The target is the catalytic subunit of a bacterial dihydroorotate dehydrogenase, possibly just one of its domains.

Target sequence: MKLPPYFDLTQFDQMAEIINRYPVAYVNSINSIGNGLVIDPMTETAVIKPKGGFGGIGGDYAKPTALANVRGFRQRLNPEIQLIGTGGIKSGMDVFEHVLCGADLVQIGTAFGAEGTPIFDRIAQELADIMHEKGYNELTDFRGKLKTL

Starting minibinder: DDFDAEDIRSIIREFDLTVEEVIDILEERFGLDVTPHFFLGKDGPYPALSFYLPDDDDDDDDDDDDDDIEYFIRLDADGKFIMSNDISEFFNN

Folding the sequences together gives this model.
């Protein structure tokens, strides 16, 4: 089940309540952010080509929204429901952030199209290096443990 | 059309394949649209792939065109590929 981005804590509550009523095995959060506009200021043009520049936003622009949705749903969904974090995965740090929010899997989007399969070894090594520097031995040492002020 | 999930499972089990080779087989031989993931297991991230196959017995239809079942392939701890449409099976290892 792949979800659009939600932008309101009440929407997280409402959608999680619905999902929790059903035998849903997993939730993928998020799809692209709809009706976005990205501008290349050098050419004074819209980057997203269809529909006069109004289109789905992904990549680096989507990561903060993706993280918020993964976190919001992890806090509300039944723990047996698996959570796929989608949005902004380009590096081991991006994966680390999604795991902090409670992701059980992450989907790689546009970065795979650019780099191909070498991305797997690169990101895994980057994540391992981050874990070593922070003293983590397993992903469960920090999954879902994002600190709030 | 002339294949099912077990045909794919047999190929990835029988051969010592890389992730790139599995992607190529799924896309070129089977014509599937493959989505890359990381499975975030206890002992580290594992490459994983997903794709959709038609559901022969569709009881909960009428949503849209997506009667298809999503299958996942990931590496296990021994470096062998495991395939399932029940993603929870990957978390029991």
């Amino acid at each position: 089940m792949k979800l659009p981005p939600y932008f309101d804590l009440t929407q997280f509550d409402q959608m999680a309540e619905i999902i929790n009523r059903y035998p849903v095995a997993y939730v993928n959060s998020i799809n692209s952010i709809g009706n976005g506009l990205v501008i290349d200021p050098m050419t004074e043009t819209a980057v997203i080509k269809p529909k006069g520049g109004f289109g789905g936003i992904g990549g680096d622009y989507a990561k903060p929204t993706a993280l918020a949705n993964v976190r919001g749903f992890r806090q509300r969904l039944n723990p047996e429901i698996q959570l796929i974090g989608t949005g902004g995965i380009k590096s081991g740090m991006d994966v680390f952030e999604h795991v902090l929010c409670g992701a059980d899997l992450v989907q790689i989007g546009t970065a795979f199209g650019a780099e191909g399969t070498p991305i797997f070894d690169r990101i895994a090594q980057e994540l391992a290096d981050i874990m070593h520097e922070k003293g983590y031995n397993e992903l469960t040492d920090f999954r879902g443990k994002l600190k709030t002020l | 059309d002339d294949f099912d999930a077990e045909d794919i499972r047999s190929i990835i089990r029988e051969f010592d394949l890389t992730v790139e080779e599995v992607i190529d087989i799924l896309e070129e031989r089977f014509g599937l649209d493959v989505t890359p993931h990381f499975f975030l297991g206890k002992d580290g991230p594992y490459p994983a792939l997903s794709f959709y196959l038609p559901d022969d017995d569709d009881d909960d239809d009428d949503d849209d065109d997506d009667d298809d079942i999503e299958y996942f392939i990931r590496l296990d701890a021994d470096g062998k590929f495991i395939m399932s449409n029940d993603i929870s099976e990957f978390f029991n290892n």

All structures and binding effects described here come from computation, and none is an experimental measurement.

What does F39->M/L49->G do to the starting binder? F39, in its first strand, rests against target L105, while L49, in its second, grazes target F120. The pair is predicted to impair binding, so the starting design remains the current lead. M39 still meets L105, but G49 has no lasting contact, and binder H37 gains L105 as binder I87 trades it for A25. Glycine may weaken the strand, although the two effects cannot be separated.

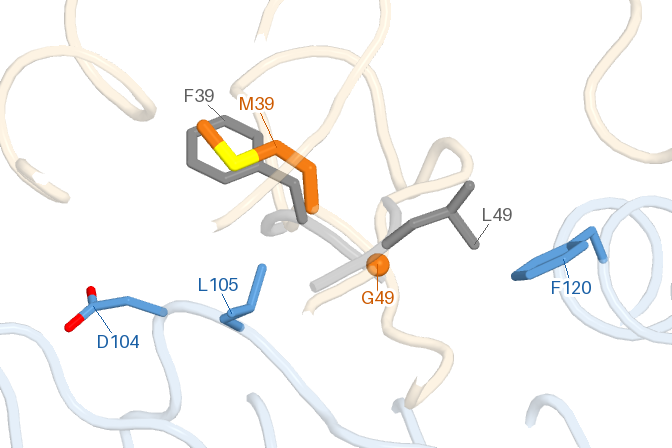
F39->M/L49->G near target D104, L105 and F120, with old side chains in gray, new ones in orange and target residues in blue. Each close-up shows one of several predicted models, with close polar atoms joined by dashes; the text goes by what most predictions agree on, which may be fewer bonds.

How does F39->L fare on its own, replacing the ring that lies against target L105? It is predicted to be neutral and is not kept. Leucine makes the same contact, which suggests that an aromatic ring is not required here.

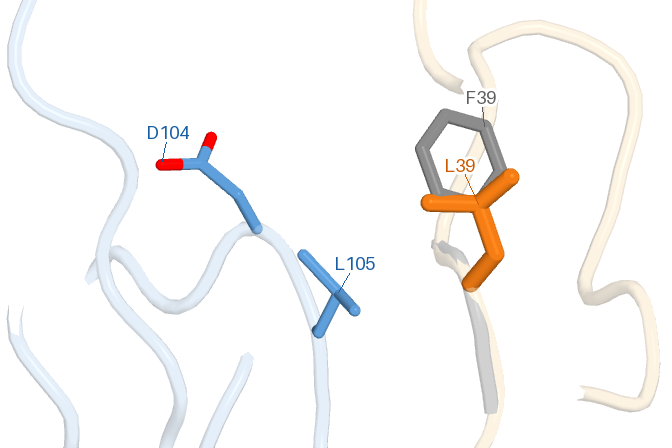
F39->L beside target D104 and L105.

What follows from P36->E? This first-strand proline forms a backbone hydrogen bond with target I108 and nestles against I108, F112 and F120. The mutation is expected to reduce affinity and is discarded. The model cannot place the binder reliably, so the new contacts are unknown, but a charged carboxylate is probably ill suited to such a nonpolar patch.

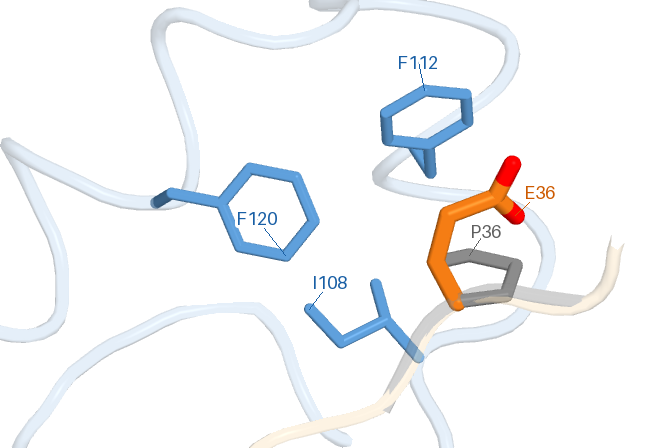
P36->E with target I108, F112 and F120.

And P36->F, which offers the same three target residues an aromatic ring in place of proline? This is predicted to be strongly deleterious, and proline stays. Again no dependable binding arrangement emerges. Hydrophobicity alone seems insufficient, and the compact shape or rigid backbone of proline may matter.

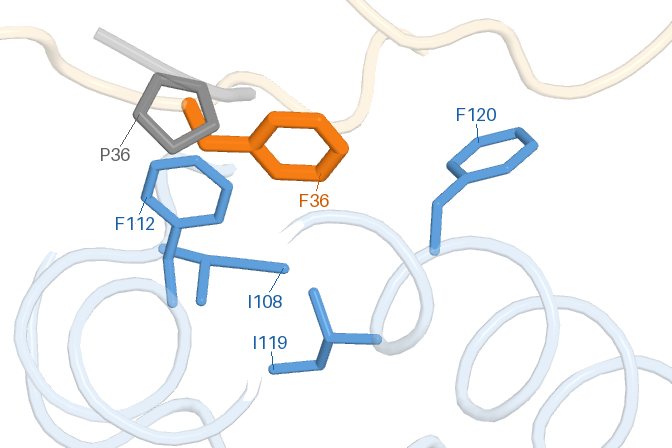
P36->F with target I108, F112, I119 and F120.

What is the effect of L40->Q/P47->I? Binder L40, in the first strand, sits among target V99, A103, D104, L105 and L139, and its backbone hydrogen-bonds to D104 and R143. P47, in the second strand, touches target F120. Binding is predicted to be greatly impaired, and the pair is dropped. The binder's position becomes uncertain. A polar amide in leucine's largely nonpolar pocket is a plausible cause, but losing the proline could also contribute.

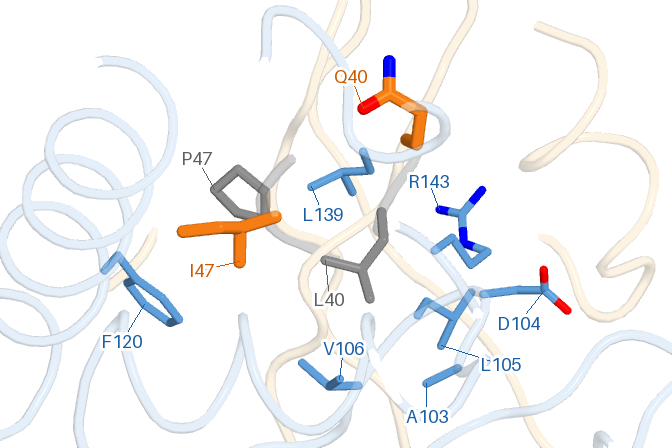
L40->Q/P47->I with target residues including A103, L105, F120 and L139.

How does the binder respond to G44->R/S88->K? G44, in the loop after the first strand, only brushes target L139, and S88, in the third helix, has no consistent target partner. The pair is expected to enhance affinity greatly, and this design becomes the current lead. R44 still only brushes L139, and K88 finds no partner. The loop, however, gains hydrogen bonds through its backbone, from binder G41 to target R143, K42 to T140 and D43 to L139. Replacing a flexible glycine may settle the loop, or added positive charge may help this very acidic binder, but neither mutation is tested alone.

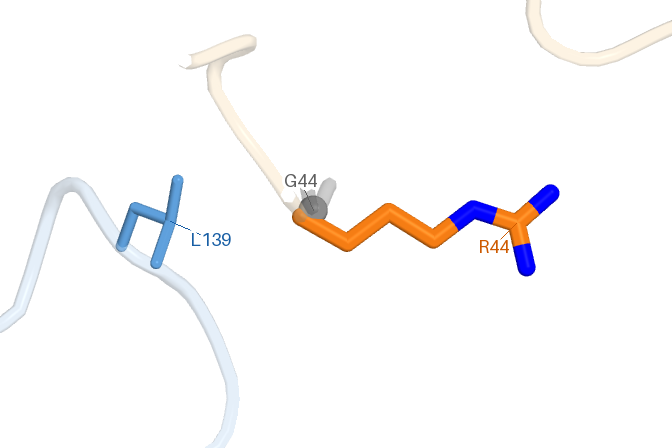
G44->R next to target L139.

What about H37->L, at a first-strand position where histidine contacts target L105 and Q107? It is predicted to be beneficial and joins the current lead. Leucine retains Q107 and exchanges L105 for V106. A nonpolar side chain probably lies more comfortably on this mostly hydrophobic target strand than the polar imidazole does.

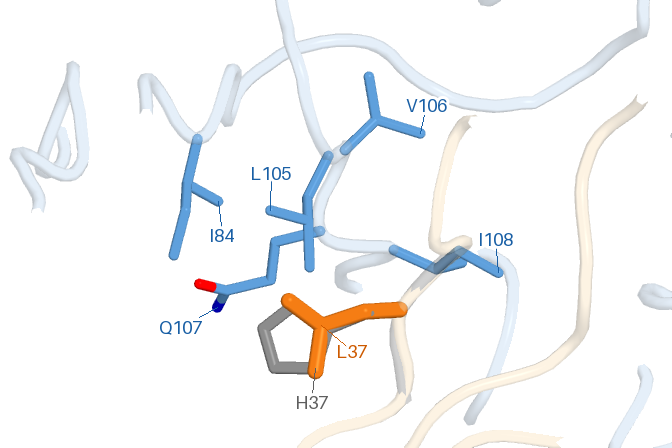
H37->L with target I84 and L105 through I108.

What comes of F39->Y, which adds a hydroxyl to the ring touching target L105? The predicted effect is neutral, and the current lead is unchanged. Tyrosine makes only glancing contact with D104 and L105, so close packing here appears to contribute little.

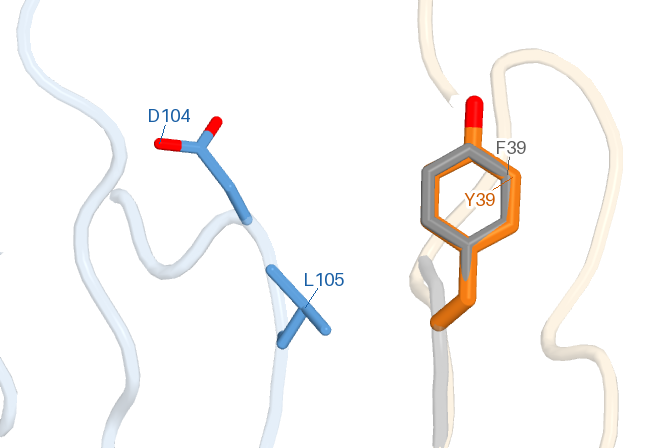
F39->Y alongside target D104 and L105.

Does the picture change with F39->Y/S84->A? F39 lies against target L105, whereas binder S84, in the fourth strand, has no regular contact with the target. This combination is also predicted to be neutral and is set aside. Y39 again skims D104 and L105, and A84 gains no partner, consistent with neither position bearing much of the interface.

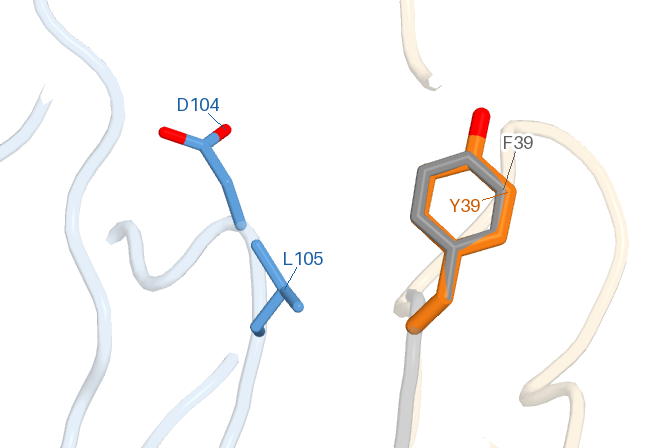
F39->Y near target D104 and L105.

What happens with V19->A/L37->Y? V19, in the binder's second helix, touches target F120, and L37 touches target V106 and Q107. Together the mutations are expected to reduce affinity, so neither is retained. A19 still reaches F120, and Y37 adds I84 and L105 to leucine's contacts, while binder F72 loses I84. Tyrosine may crowd F72, or alanine may fill its space less well; the trial does not distinguish the two. A residue can touch more of the target without the design benefiting.

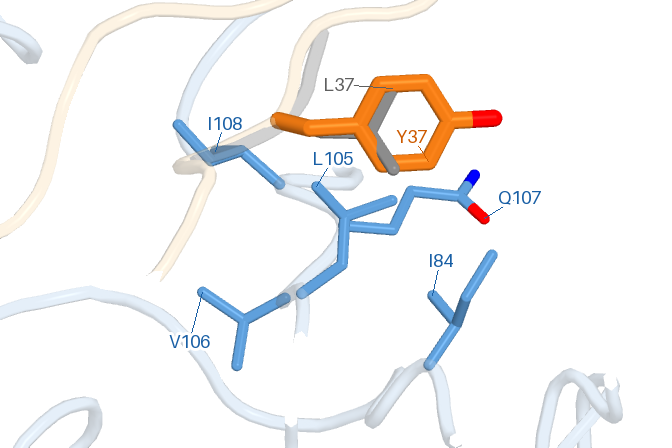
L37->Y with target I84 and L105 through I108.

How does F90->L/F91->K turn out? Both are in the binder's third helix, where F90 makes no persistent target contact and F91 leans on target Q82 and D104. The pair is predicted to improve binding and is carried into the current lead. L90 remains without a partner, K91 keeps only Q82, and binder F72 picks up L105. Lysine may suit this polar edge better than phenylalanine, but no salt bridge to D104 appears, and either mutation could be responsible.

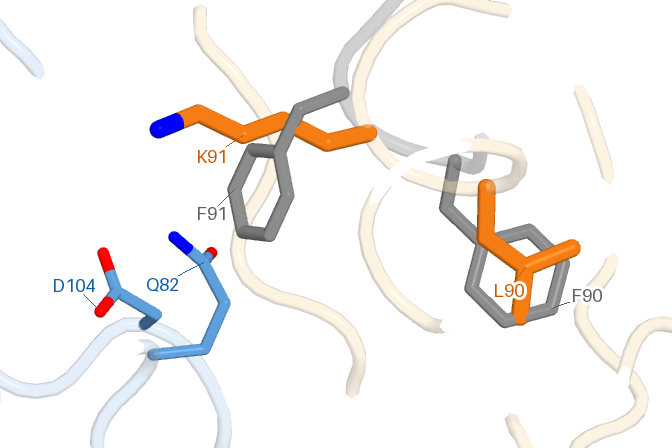
F90->L/F91->K near target Q82 and D104.

In this new background, what does F39->Y do at the contact with target L105? Once more it is predicted to be neutral, and F39 is left in place. Tyrosine now rests on L105, and binder I87 gains target A25. Neither detail seems to matter much.

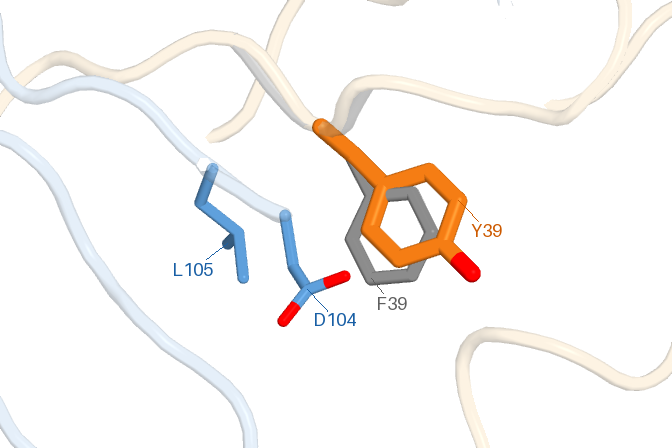
F39->Y shown with target D104 and L105.

What results from F72->I/K88->P? F72, in the binder's third strand, covers target Y26, I84 and L105, while K88 has no stable contact. The combination is predicted to be deleterious and is rejected. I72 keeps Y26 and L105 but loses I84. Binder P88 meets target P23 and binder D86 meets Y26, yet binder E70 gives up its hydrogen bond and packing with Y26, and I87 leaves Q82. The smaller side chain at 72, a proline distorting the third helix, or both may unsettle this flank.

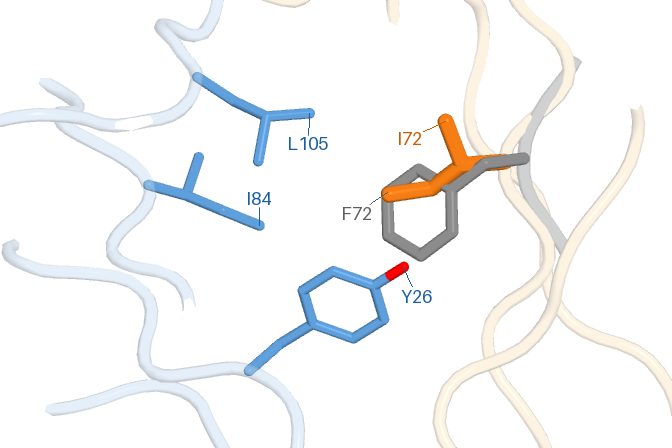
F72->I with target Y26, I84 and L105.

What is the consequence of P36->I/L40->A? P36 lies against target I108, F112 and F120, and L40 fills the pocket of target V99, A103 through V106 and L139; both also hydrogen-bond through their backbones. Affinity is expected to fall sharply, and the current lead stands. Those backbone bonds survive, but I36 no longer packs against I108, and A40 loses all of leucine's packing. Binder V19, L37 and K42 also lose contacts, while binder E20 and T35 gain hydrogen bonds to target T117 and Q107. The emptied pocket is a likely cause, though its share is not isolated. Backbone pairing apparently cannot replace well-fitted side chains.

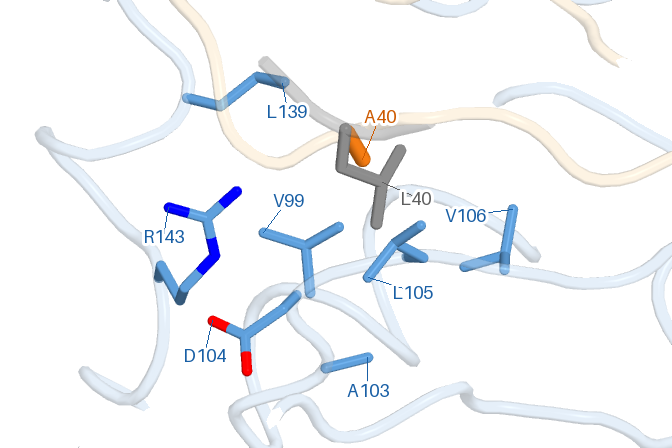
L40->A with target V99, A103 through V106, L139 and R143.

What about V22->L/D68->L, in the binder's second helix and third strand, where neither original residue holds a target contact? Predicted binding is essentially unchanged, and the pair is not adopted. Neither leucine engages the target, which probably explains why the extra hydrophobic surface brings nothing.

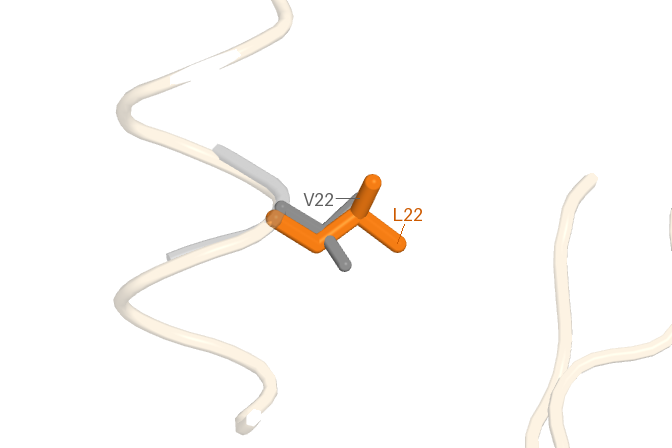
V22->L, with no target residue near enough to be drawn.

How does L37->F compare, given that leucine now touches target I84, V106 and Q107? It is predicted to be neutral, so leucine remains. Phenylalanine meets the same residues, while binder I87 gains A25 and binder F72 loses L105. The site seems to accept either nonpolar side chain, so bulk alone is unlikely to explain the earlier result with V19->A/L37->Y.

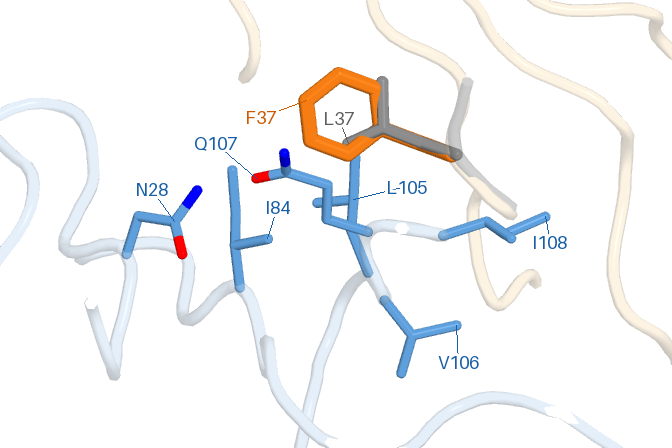
L37->F with target residues including I84, V106 and Q107.

What does T35->I do in the first strand, where threonine lies against target Q107? No appreciable change in affinity is expected, and it is not taken forward. Isoleucine preserves the contact, suggesting that the threonine hydroxyl is dispensable.

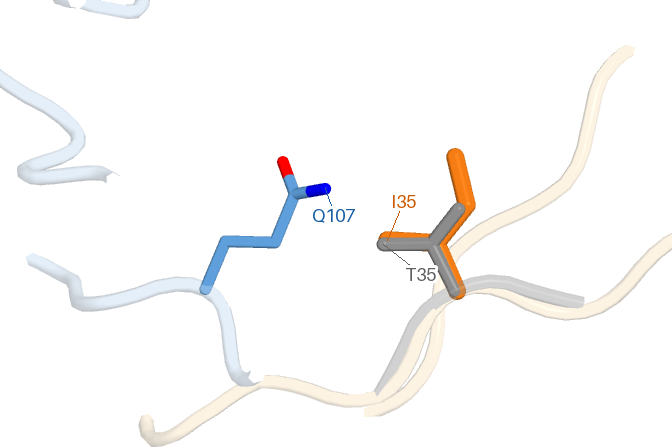
T35->I beside target Q107.

The best design overall is the lead reached in the eleventh trial, carrying H37->L/G44->R/S88->K/F90->L/F91->K. It is predicted to bind far better than the starting design, and its interface is modelled with confidence.

Final minibinder: DDFDAEDIRSIIREFDLTVEEVIDILEERFGLDVTPLFFLGKDRPYPALSFYLPDDDDDDDDDDDDDDIEYFIRLDADGKFIMSNDIKELKNN

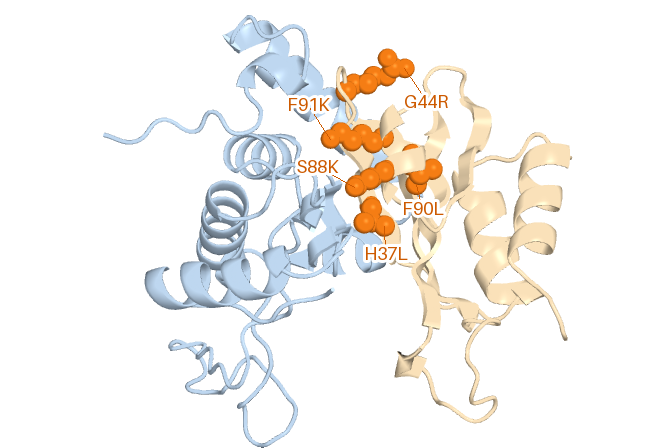
The final complex, with the target in pale blue, the binder in pale orange and side chains that differ from the start as orange spheres.

The predictions favor a binder strand that pairs with the target's backbone at D104, V106 and I108 and anchors itself with well-fitted nonpolar side chains. That means proline at binder position 36 against target I108, F112 and F120, and leucine at 40 in the pocket around target V99 and L139. Binder F38 lies between them, against target V106, I108, F120 and I123, although it is never varied. At binder position 37, leucine is preferred to histidine and phenylalanine does about as well. Position 39 accepts phenylalanine, leucine or tyrosine, and 35 accepts threonine or isoleucine.

Around this strand, the favored design has a loop whose backbone bonds to target L139, T140 and R143, with binder F72 and E70 holding target Y26. Its R44 and K88, like its L90 and K91, are supported only as pairs. The predictions argue against glutamate or phenylalanine at binder position 36. Less directly, because these mutations come with partners, they discourage a polar or tiny residue at 40, glycine at 49, alanine at 19 with tyrosine at 37, and isoleucine at 72 with proline at 88.